The target is the Tol-pal system-associated acyl-CoA thioesterase from Alphaproteobacteria.

Target sequence: MSDGVHRLPVRVYYEDTDAAGIVYHTAYLRFAERGRTEFLRVCGFDHRSLCAQAGGNFVVRNMEIDFASAAHLDDELVVETRIVSVAGASARMEQVVKRDDERIAGLDVRLAFLTPLGRPARLPAEVRQVFLEQAFLEQQ

Starting minibinder sequence: VRIVAEIEVDGRPGVAIVTRDGWEARVEFALDDGERIPHDYRVADPDAPPDDHVVAMAVLFAYMALGRRPKVLRVSVLAVHN

Folding the sequences together gives this model.
Amino acid sequence: MSDGVHRLPVRVYYEDTDAAGIVYHTAYLRFAERGRTEFLRVCGFDHRSLCAQAGGNFVVRNMEIDFASAAHLDDELVVETRIVSVAGASARMEQVVKRDDERIAGLDVRLAFLTPLGRPARLPAEVRQVFLEQAFLEQQ
Amino acid sequence: VRIVAEIEVDGRPGVAIVTRDGWEARVEFALDDGERIPHDYRVADPDAPPDDHVVAMAVLFAYMALGRRPKVLRVSVLAVHN
């Protein structure tokens, strides 16, 4: 992730498609969520350890998704994930699902870091630092 | 757990209200100023955060409300209770 963009390869399987072999719109949500999770992992974090250590979880506060083109059974897709901005208890990510150079779907995701009771929790300083570094690399 | 979200389906405003109690959940969805339409479903993991379910249910409801696939979906979670 030298350019601040994480790339997750995804093969479309039968479970992702309707009877005609077209990817369900909800499948893109699952692909994107995996991309966000793997972005965290390459940054050195995972959901479980953040919950245990910082008392919070990332949740989606806002999401916009555009379904630009269809994907099909056996397609090889890539989920690109980048961090756009980070604040004390939130982060904004942009994601693109691609087949080669073709945009299949685009996402703008705002994440909040919340306690189990739904209150804002402060992102650990080390998480904010890594996110800021990745946002800087993406801008170059 | 009760989640209130604003949604927008291909430019049409709406609201989604998800109520989750253990393994059971209900989404109530309304588009424009229309009547709320309830859907009951079972949660696969009652301990999982409910955030992606709101978006997934909004996608499913959009299909039913439009009679076609949506092009753009926006979801904004306004409140989470419990």

All structures are computer models, and every effect on binding is predicted from them rather than measured.

The first candidate changes binder valine 72 to leucine and serine 76 to alanine, both in strand 5. Val72 rests against target Glu64 and Asp66, and Ser76 hydrogen-bonds to target Asn62. The pair is predicted to be strongly beneficial. Leu72 keeps the same partners, while Ala76 only grazes Asn62. The binder shifts, bringing its Asp52 against target Val60 and Arg61, with a backbone hydrogen bond to Val60, as its Val55 and Val59 give up contacts. This seating may explain the gain, though neither substitution can be credited alone. Both are carried forward, and this design becomes the reference, the running best against which candidates are compared.

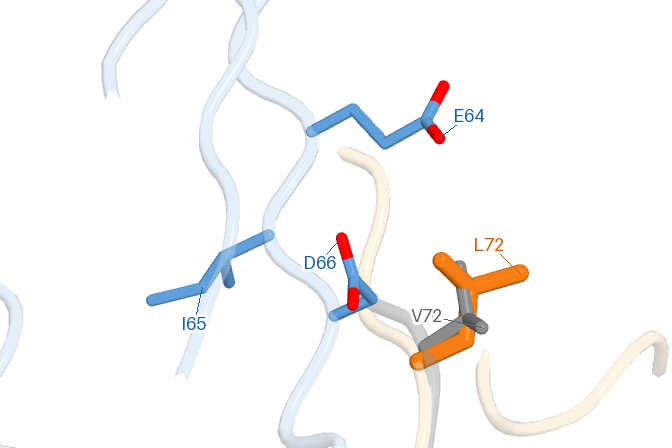
Valine 72 to leucine, with the old side chain in gray, the new one in orange, and target Glu64, Ile65 and Asp66 in blue. Each close-up shows one of several predicted models, with close polar atoms joined by dashes; some don't hold up in repeat predictions, and the text doesn't count them.

The next candidate changes binder leucine 73 to asparagine. Leu73, in strand 5, pairs its backbone with that of target Ile65. The substitution is expected to reduce affinity greatly. The binder adopts a different pose, in which Asn73 has no stable contact. Asparagine is polar and a poor strand former, so it probably undermines the pairing between the two strands.

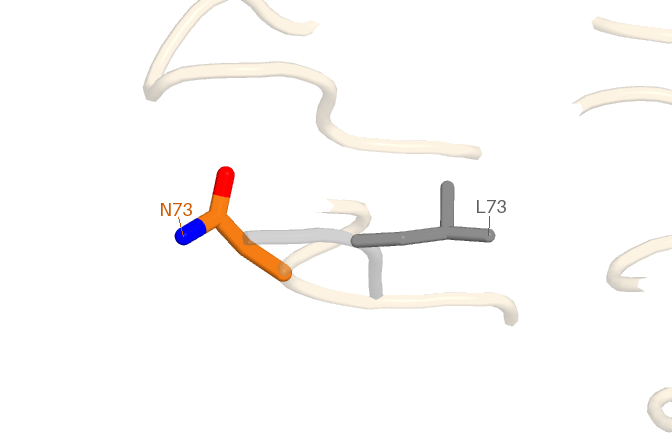
Leucine 73 to asparagine, with the reference binder superimposed on the new pose.

Binder proline 49 to asparagine is combined with histidine 53 to valine. Pro49 lies in a loop against target Val59, and His53, in helix 1, meets target Leu29 and Val60. By the model, this candidate is far less likely to bind. No reliable complex emerges. A looser loop or reduced coverage of this hydrophobic patch could be responsible.

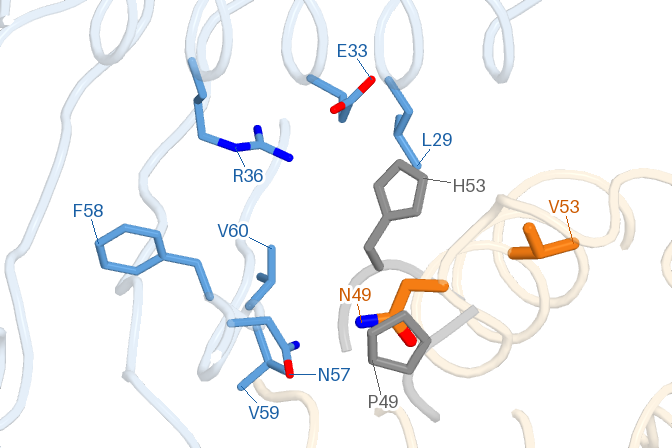
Proline 49 to asparagine and histidine 53 to valine, placed on the reference pose near target Leu29, Val59 and Val60.

In strand 5 of the binder, leucine 73 to glutamate is paired with arginine 74 to glutamate. Leu73 bonds to the backbone of target Ile65, and Arg74 forms a salt bridge with target Glu64. The combination is predicted to be strongly deleterious, and the binder cannot be placed with confidence. The added negative charges are plausibly repelled by a target strand that already carries Glu64 and Asp66.

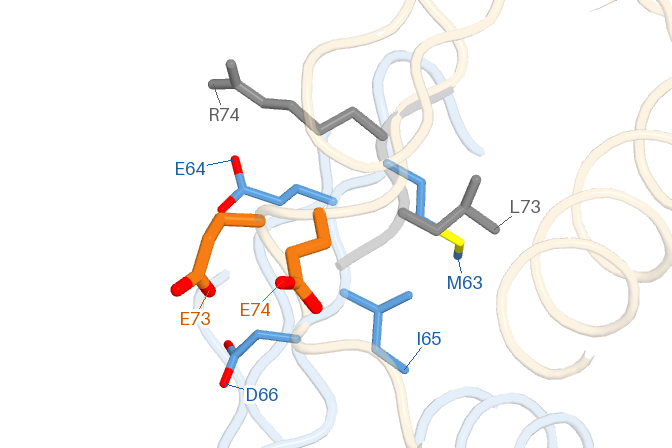
Leucine 73 to glutamate and arginine 74 to glutamate, placed on the reference pose beside target Glu64, Ile65 and Asp66.

Another candidate changes binder aspartate 51 to glutamate and histidine 53 to methionine. The loop residue Asp51 touches target Val59 and Val60 and hydrogen-bonds to the Val60 backbone, while His53 contacts target Leu29 and Val60. It is predicted to bind much more weakly. Glu51 retains only Val59, Met53 finds no lasting partner, and the pose shifts so that binder Asp52 loses its backbone bond. The longer glutamate may misplace the carboxylate, although its effect cannot be separated from that of the methionine.

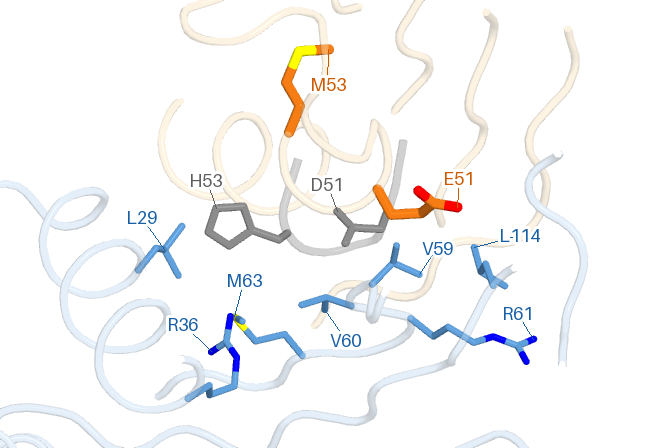
Aspartate 51 to glutamate and histidine 53 to methionine, with target Leu29, Val59 and Val60.

Within binder helix 1, alanine 56 to lysine accompanies methionine 57 to isoleucine. Ala56 lightly brushes target Leu29 and Met63, and Met57 lies against target Thr26 and Leu29. A large reduction in affinity is expected, and the model settles on no dependable arrangement. A long, charged lysine may not fit beside these nonpolar residues, and the branched isoleucine may lack methionine's reach.

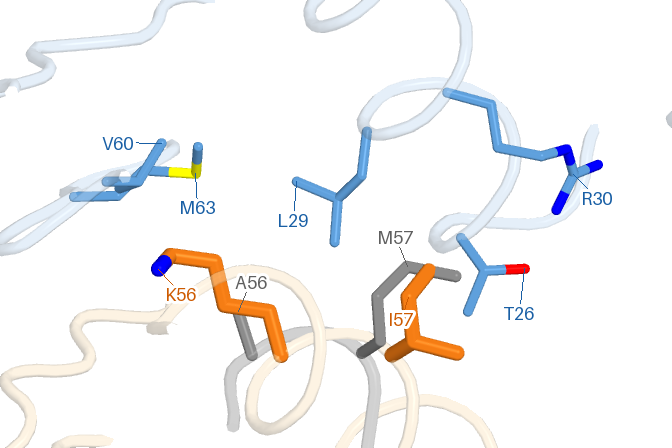
Alanine 56 to lysine and methionine 57 to isoleucine, with target Thr26, Leu29 and Met63.

Binder leucine 60 to phenylalanine alters a helix 1 residue that nestles among target His25, Thr26, Leu29 and Phe67. The substitution is predicted to be highly deleterious. Phe60 makes only glancing contact with Thr26, and the binder moves, separating its Asp52 from target Val60. The rigid ring seems unable to occupy the space that leucine fills.

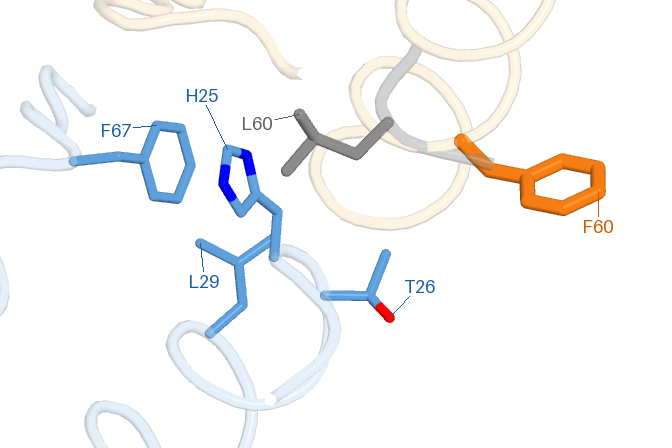
Leucine 60 to phenylalanine, with target His25, Thr26, Leu29 and Phe67.

The following candidate carries binder phenylalanine 61 to isoleucine and arginine 74 to lysine. Phe61, in helix 1, touches target Thr26, and Arg74 is salt-bridged to target Glu64. Binding is much less likely, by the model. Ile61 has no persistent contact, and Lys74 meets Glu64 without the salt bridge. The pose also shifts, breaking the backbone bond of binder Asp52. Positive charge alone may not replace arginine's geometry, though losing the ring could also contribute.

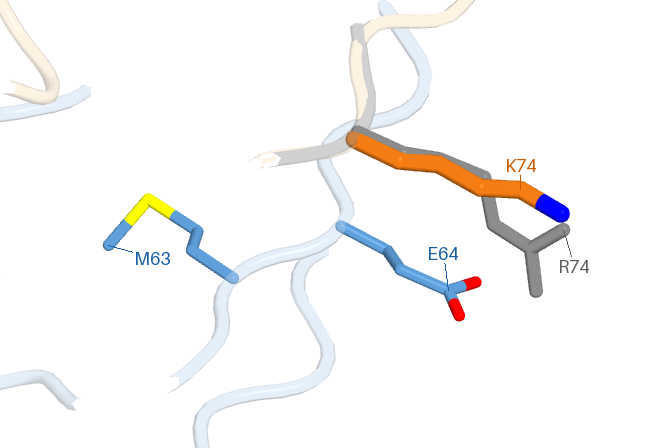
Arginine 74 to lysine, with target Met63 and Glu64.

Binder histidine 53 to tyrosine is tested with phenylalanine 61 to glutamine. In the reference, His53 sits against target Leu29 and Val60, and Phe61 against target Thr26. The pair is predicted to be about neutral, and the reference is unchanged. Tyr53 keeps the histidine's partners and adds target Glu33 and Met63, whereas Gln61 scarcely reaches Thr26 and binder Leu60 loses it. A gain at one site may offset a loss at the other, or both may matter little.

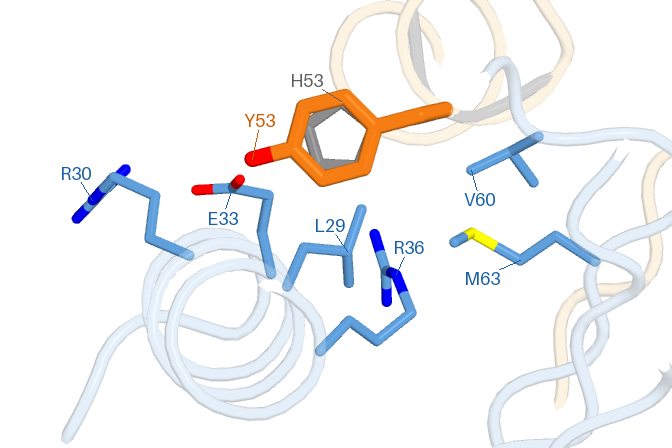
Histidine 53 to tyrosine, with target Leu29, Glu33, Val60 and Met63.

Binder methionine 57 to leucine replaces a helix side chain that contacts target Thr26 and Leu29. This candidate is predicted to bind far more weakly. Leu57 maintains neither contact. Together with the earlier candidate containing isoleucine here, this suggests that hydrophobicity is insufficient and that the long, flexible methionine is needed to reach the target helix.

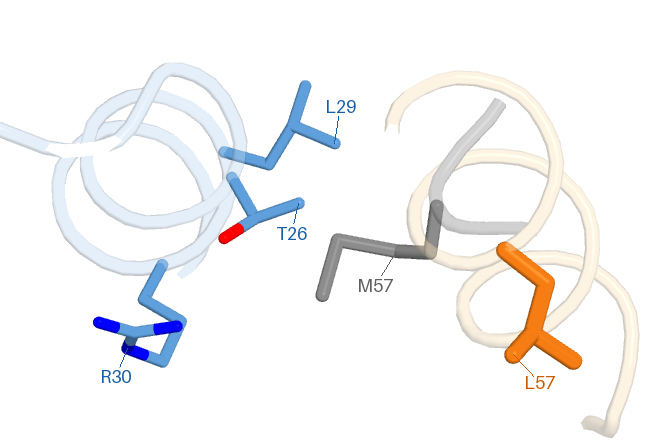
Methionine 57 to leucine, with target Thr26, Leu29 and Arg30.

Binder leucine 72 to phenylalanine changes the strand residue lying across target Glu64 and Asp66. The substitution is expected to reduce affinity. Phe72 touches the same residues, so the contacts do not explain the loss.

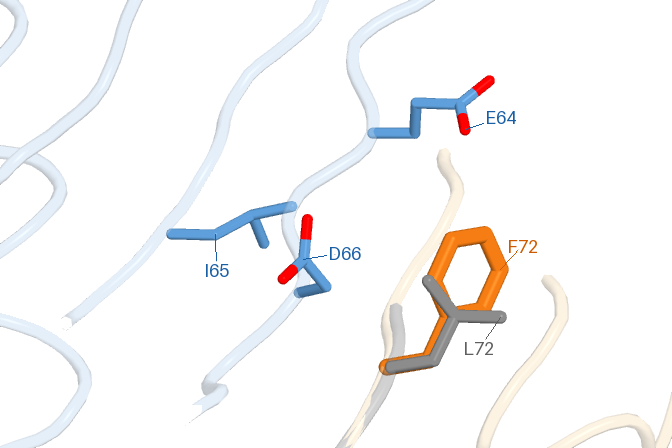
Leucine 72 to phenylalanine, with target Glu64, Ile65 and Asp66.

At the same binder position, beside target Glu64 and Asp66, the next substitution is leucine 72 to tyrosine. It is predicted to be deleterious. Tyr72 keeps both contacts and hydrogen-bonds to Glu64, but binder Arg74 loses its salt bridge to that residue. Competition for Glu64 may contribute, although the similar result with phenylalanine suggests that an aromatic ring is itself less suitable here.

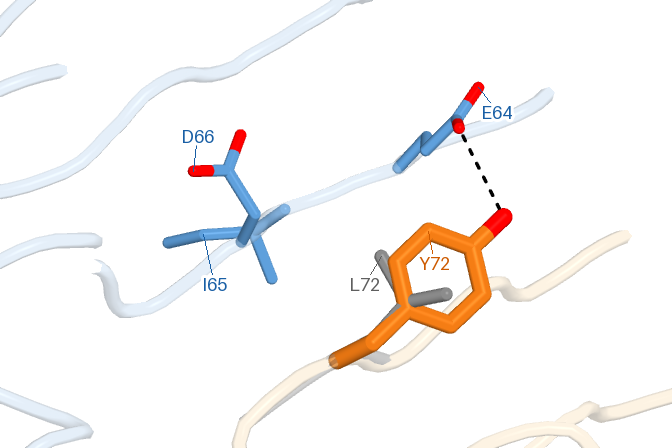
Leucine 72 to tyrosine, with target Glu64, Ile65 and Asp66.

Binder proline 70 to threonine is combined with valine 75 to threonine. The backbone of Pro70, in the loop before strand 5, hydrogen-bonds to target His25, and that of Val75 pairs with target Met63. By the model, the candidate is much less likely to bind, and its position on the target is uncertain. Removing proline may loosen the approach to the strand, while threonine adds a hydroxyl near the nonpolar Met63.

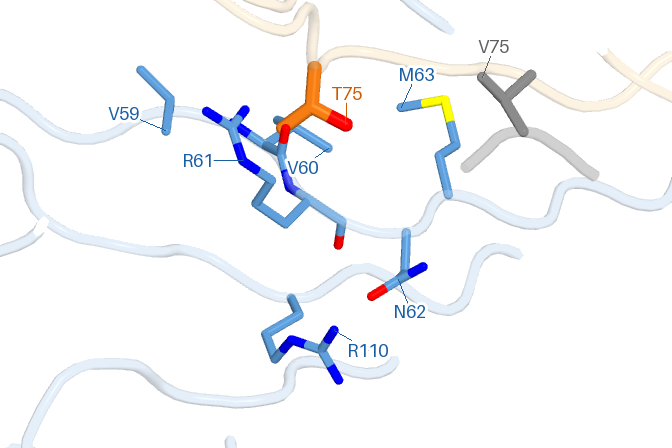
Valine 75 to threonine, placed on the reference pose near target Val60, Arg61, Asn62 and Met63.

Binder leucine 60 to tryptophan revisits the contact with target His25, Thr26, Leu29 and Phe67. Much weaker binding is predicted. Trp60 only skims Thr26, and the displaced binder loses the contacts of its Asp52 with target Val60 and Arg61, despite gaining others elsewhere. As with phenylalanine, the side chain is probably too bulky for the site.

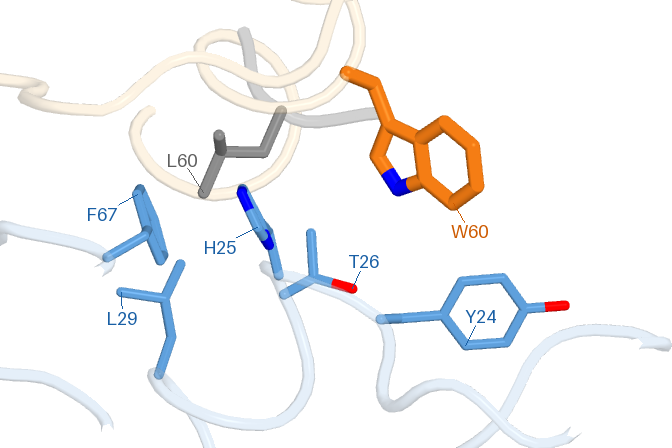
Leucine 60 to tryptophan, with target His25, Thr26, Leu29 and Phe67.

Another candidate changes binder leucine 73 to phenylalanine, where the backbone pairs with target Ile65. This is expected to reduce affinity. Phe73 preserves the hydrogen bond and now leans on Ile65, and binder Val75 gains packing against target Met63. However, binder Leu60 loses target His25 and Thr26, so closer packing along the strand may come at the helix's expense.

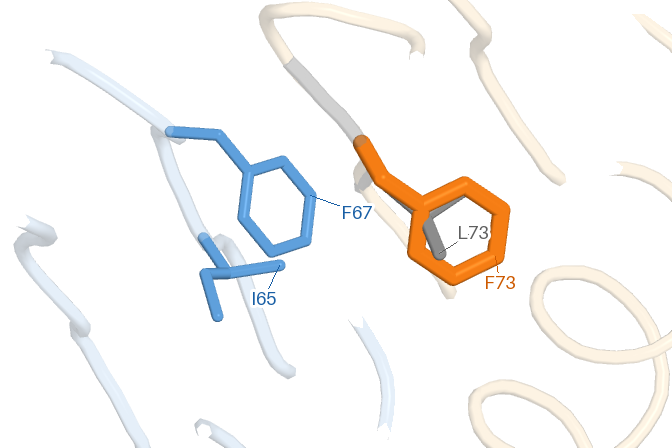
Leucine 73 to phenylalanine, with target Ile65 and Phe67.

Further along the binder strand, valine 75 to tryptophan replaces the backbone partner of target Met63. The substitution is predicted to be strongly deleterious. Trp75 retains that bond and spreads over target Val60, Arg61 and Met63. Other contacts also appear, but binder Asp51 loses its hold on target Val60, and binder Pro49 leaves target Val59. The indole may crowd out a loop whose interactions are worth more than those gained.

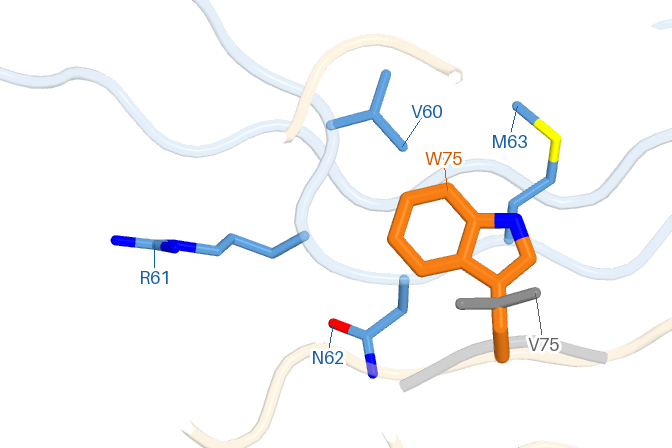
Valine 75 to tryptophan, with target Val60, Arg61, Asn62 and Met63.

Binder histidine 53 to tyrosine is now paired with leucine 60 to glycine. His53 touches target Leu29 and Val60, and Leu60 touches target His25, Thr26, Leu29 and Phe67. The candidate is predicted to bind far more weakly. Tyr53 has no consistent contact, Gly60 hardly meets Thr26, and binder Arg69 loses its hydrogen bond to the backbone of target Val23. Since tyrosine is tolerated in another pairing, the likelier cause is glycine, which removes the side chain and tends to destabilize helices, though it is not tested alone.

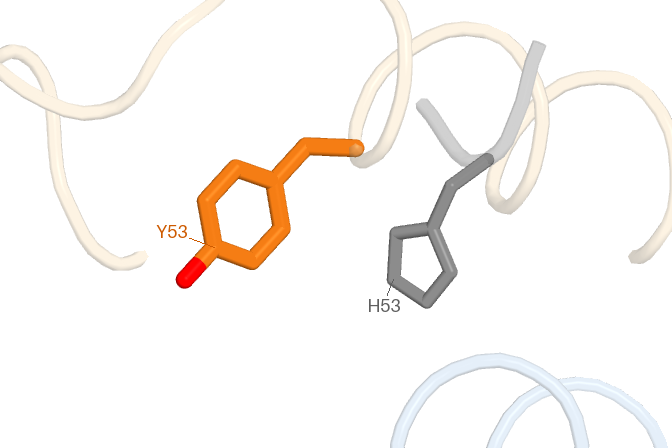
Histidine 53 to tyrosine, with the reference binder superimposed on the new pose.

Binder aspartate 52 to alanine alters the start of helix 1. Asp52 contacts target Val60 through packing and a backbone bond, forms a salt bridge with target Arg61, and hydrogen-bonds to the backbone of target Asn62. The substitution is expected to enhance affinity and is carried forward. Ala52 gives up the side-chain polar bonds but keeps the backbone bond and fits against Val60 and Asn62. Binder Val77 gains a backbone bond with Arg61 and binder His53 reaches target Glu33, while binder Pro49 leaves target Val59. The smaller residue may let the strands pair further, outweighing the lost salt bridge.

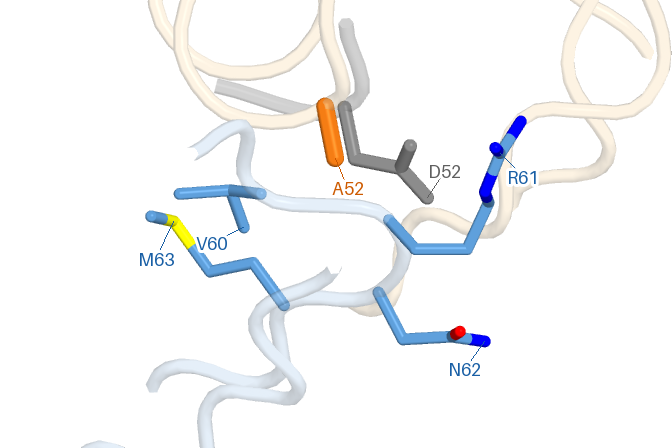
Aspartate 52 to alanine, with target Val60, Arg61, Asn62 and Met63.

The best design of the series combines aspartate 52 to alanine, valine 72 to leucine and serine 76 to alanine. It is predicted to bind much more tightly than the starting design, with a confidently modelled interface.

Final minibinder sequence: VRIVAEIEVDGRPGVAIVTRDGWEARVEFALDDGERIPHDYRVADPDAPPDAHVVAMAVLFAYMALGRRPKLLRVAVLAVHN

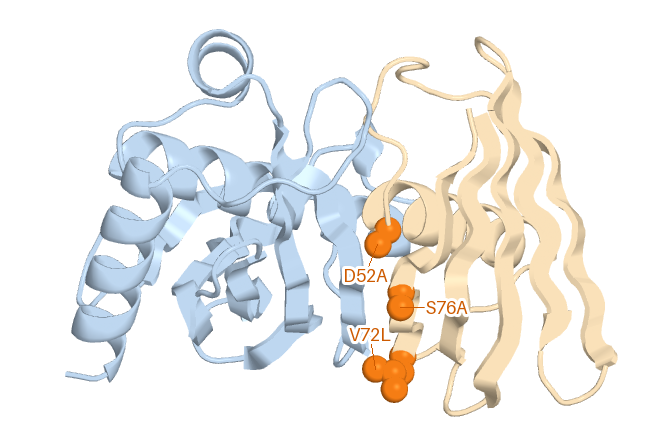
The final complex, with the target in pale blue, the binder in pale orange and the substituted side chains as orange spheres.

For this target, the predictions favor a binder that pairs with the strand running through target Val60 to Phe67, using the backbones of binder Ala52, Lys71, Leu73, Val75 and Val77. Along the binder strand they prefer leucine to aromatics at 72 and 73, a compact valine at 75, and arginine at 74 opposite target Glu64. Alanine at 76 is supported only together with Leu72. Nearby, they favor aspartate at 51 to bond with the target backbone and a small, uncharged residue at 52.

Against the target helix bearing His25, Thr26 and Leu29, the predictions favor a flexible methionine at binder position 57 and a leucine-sized side chain at 60, with histidine or possibly tyrosine at 53. They disfavor acidic residues facing target Glu64 and Asp66, polar residues at binder position 73, and large rings at 60 or 75. Added contacts tend not to help when they displace the binder's Leu60 or its hydrogen bonds to target Val60.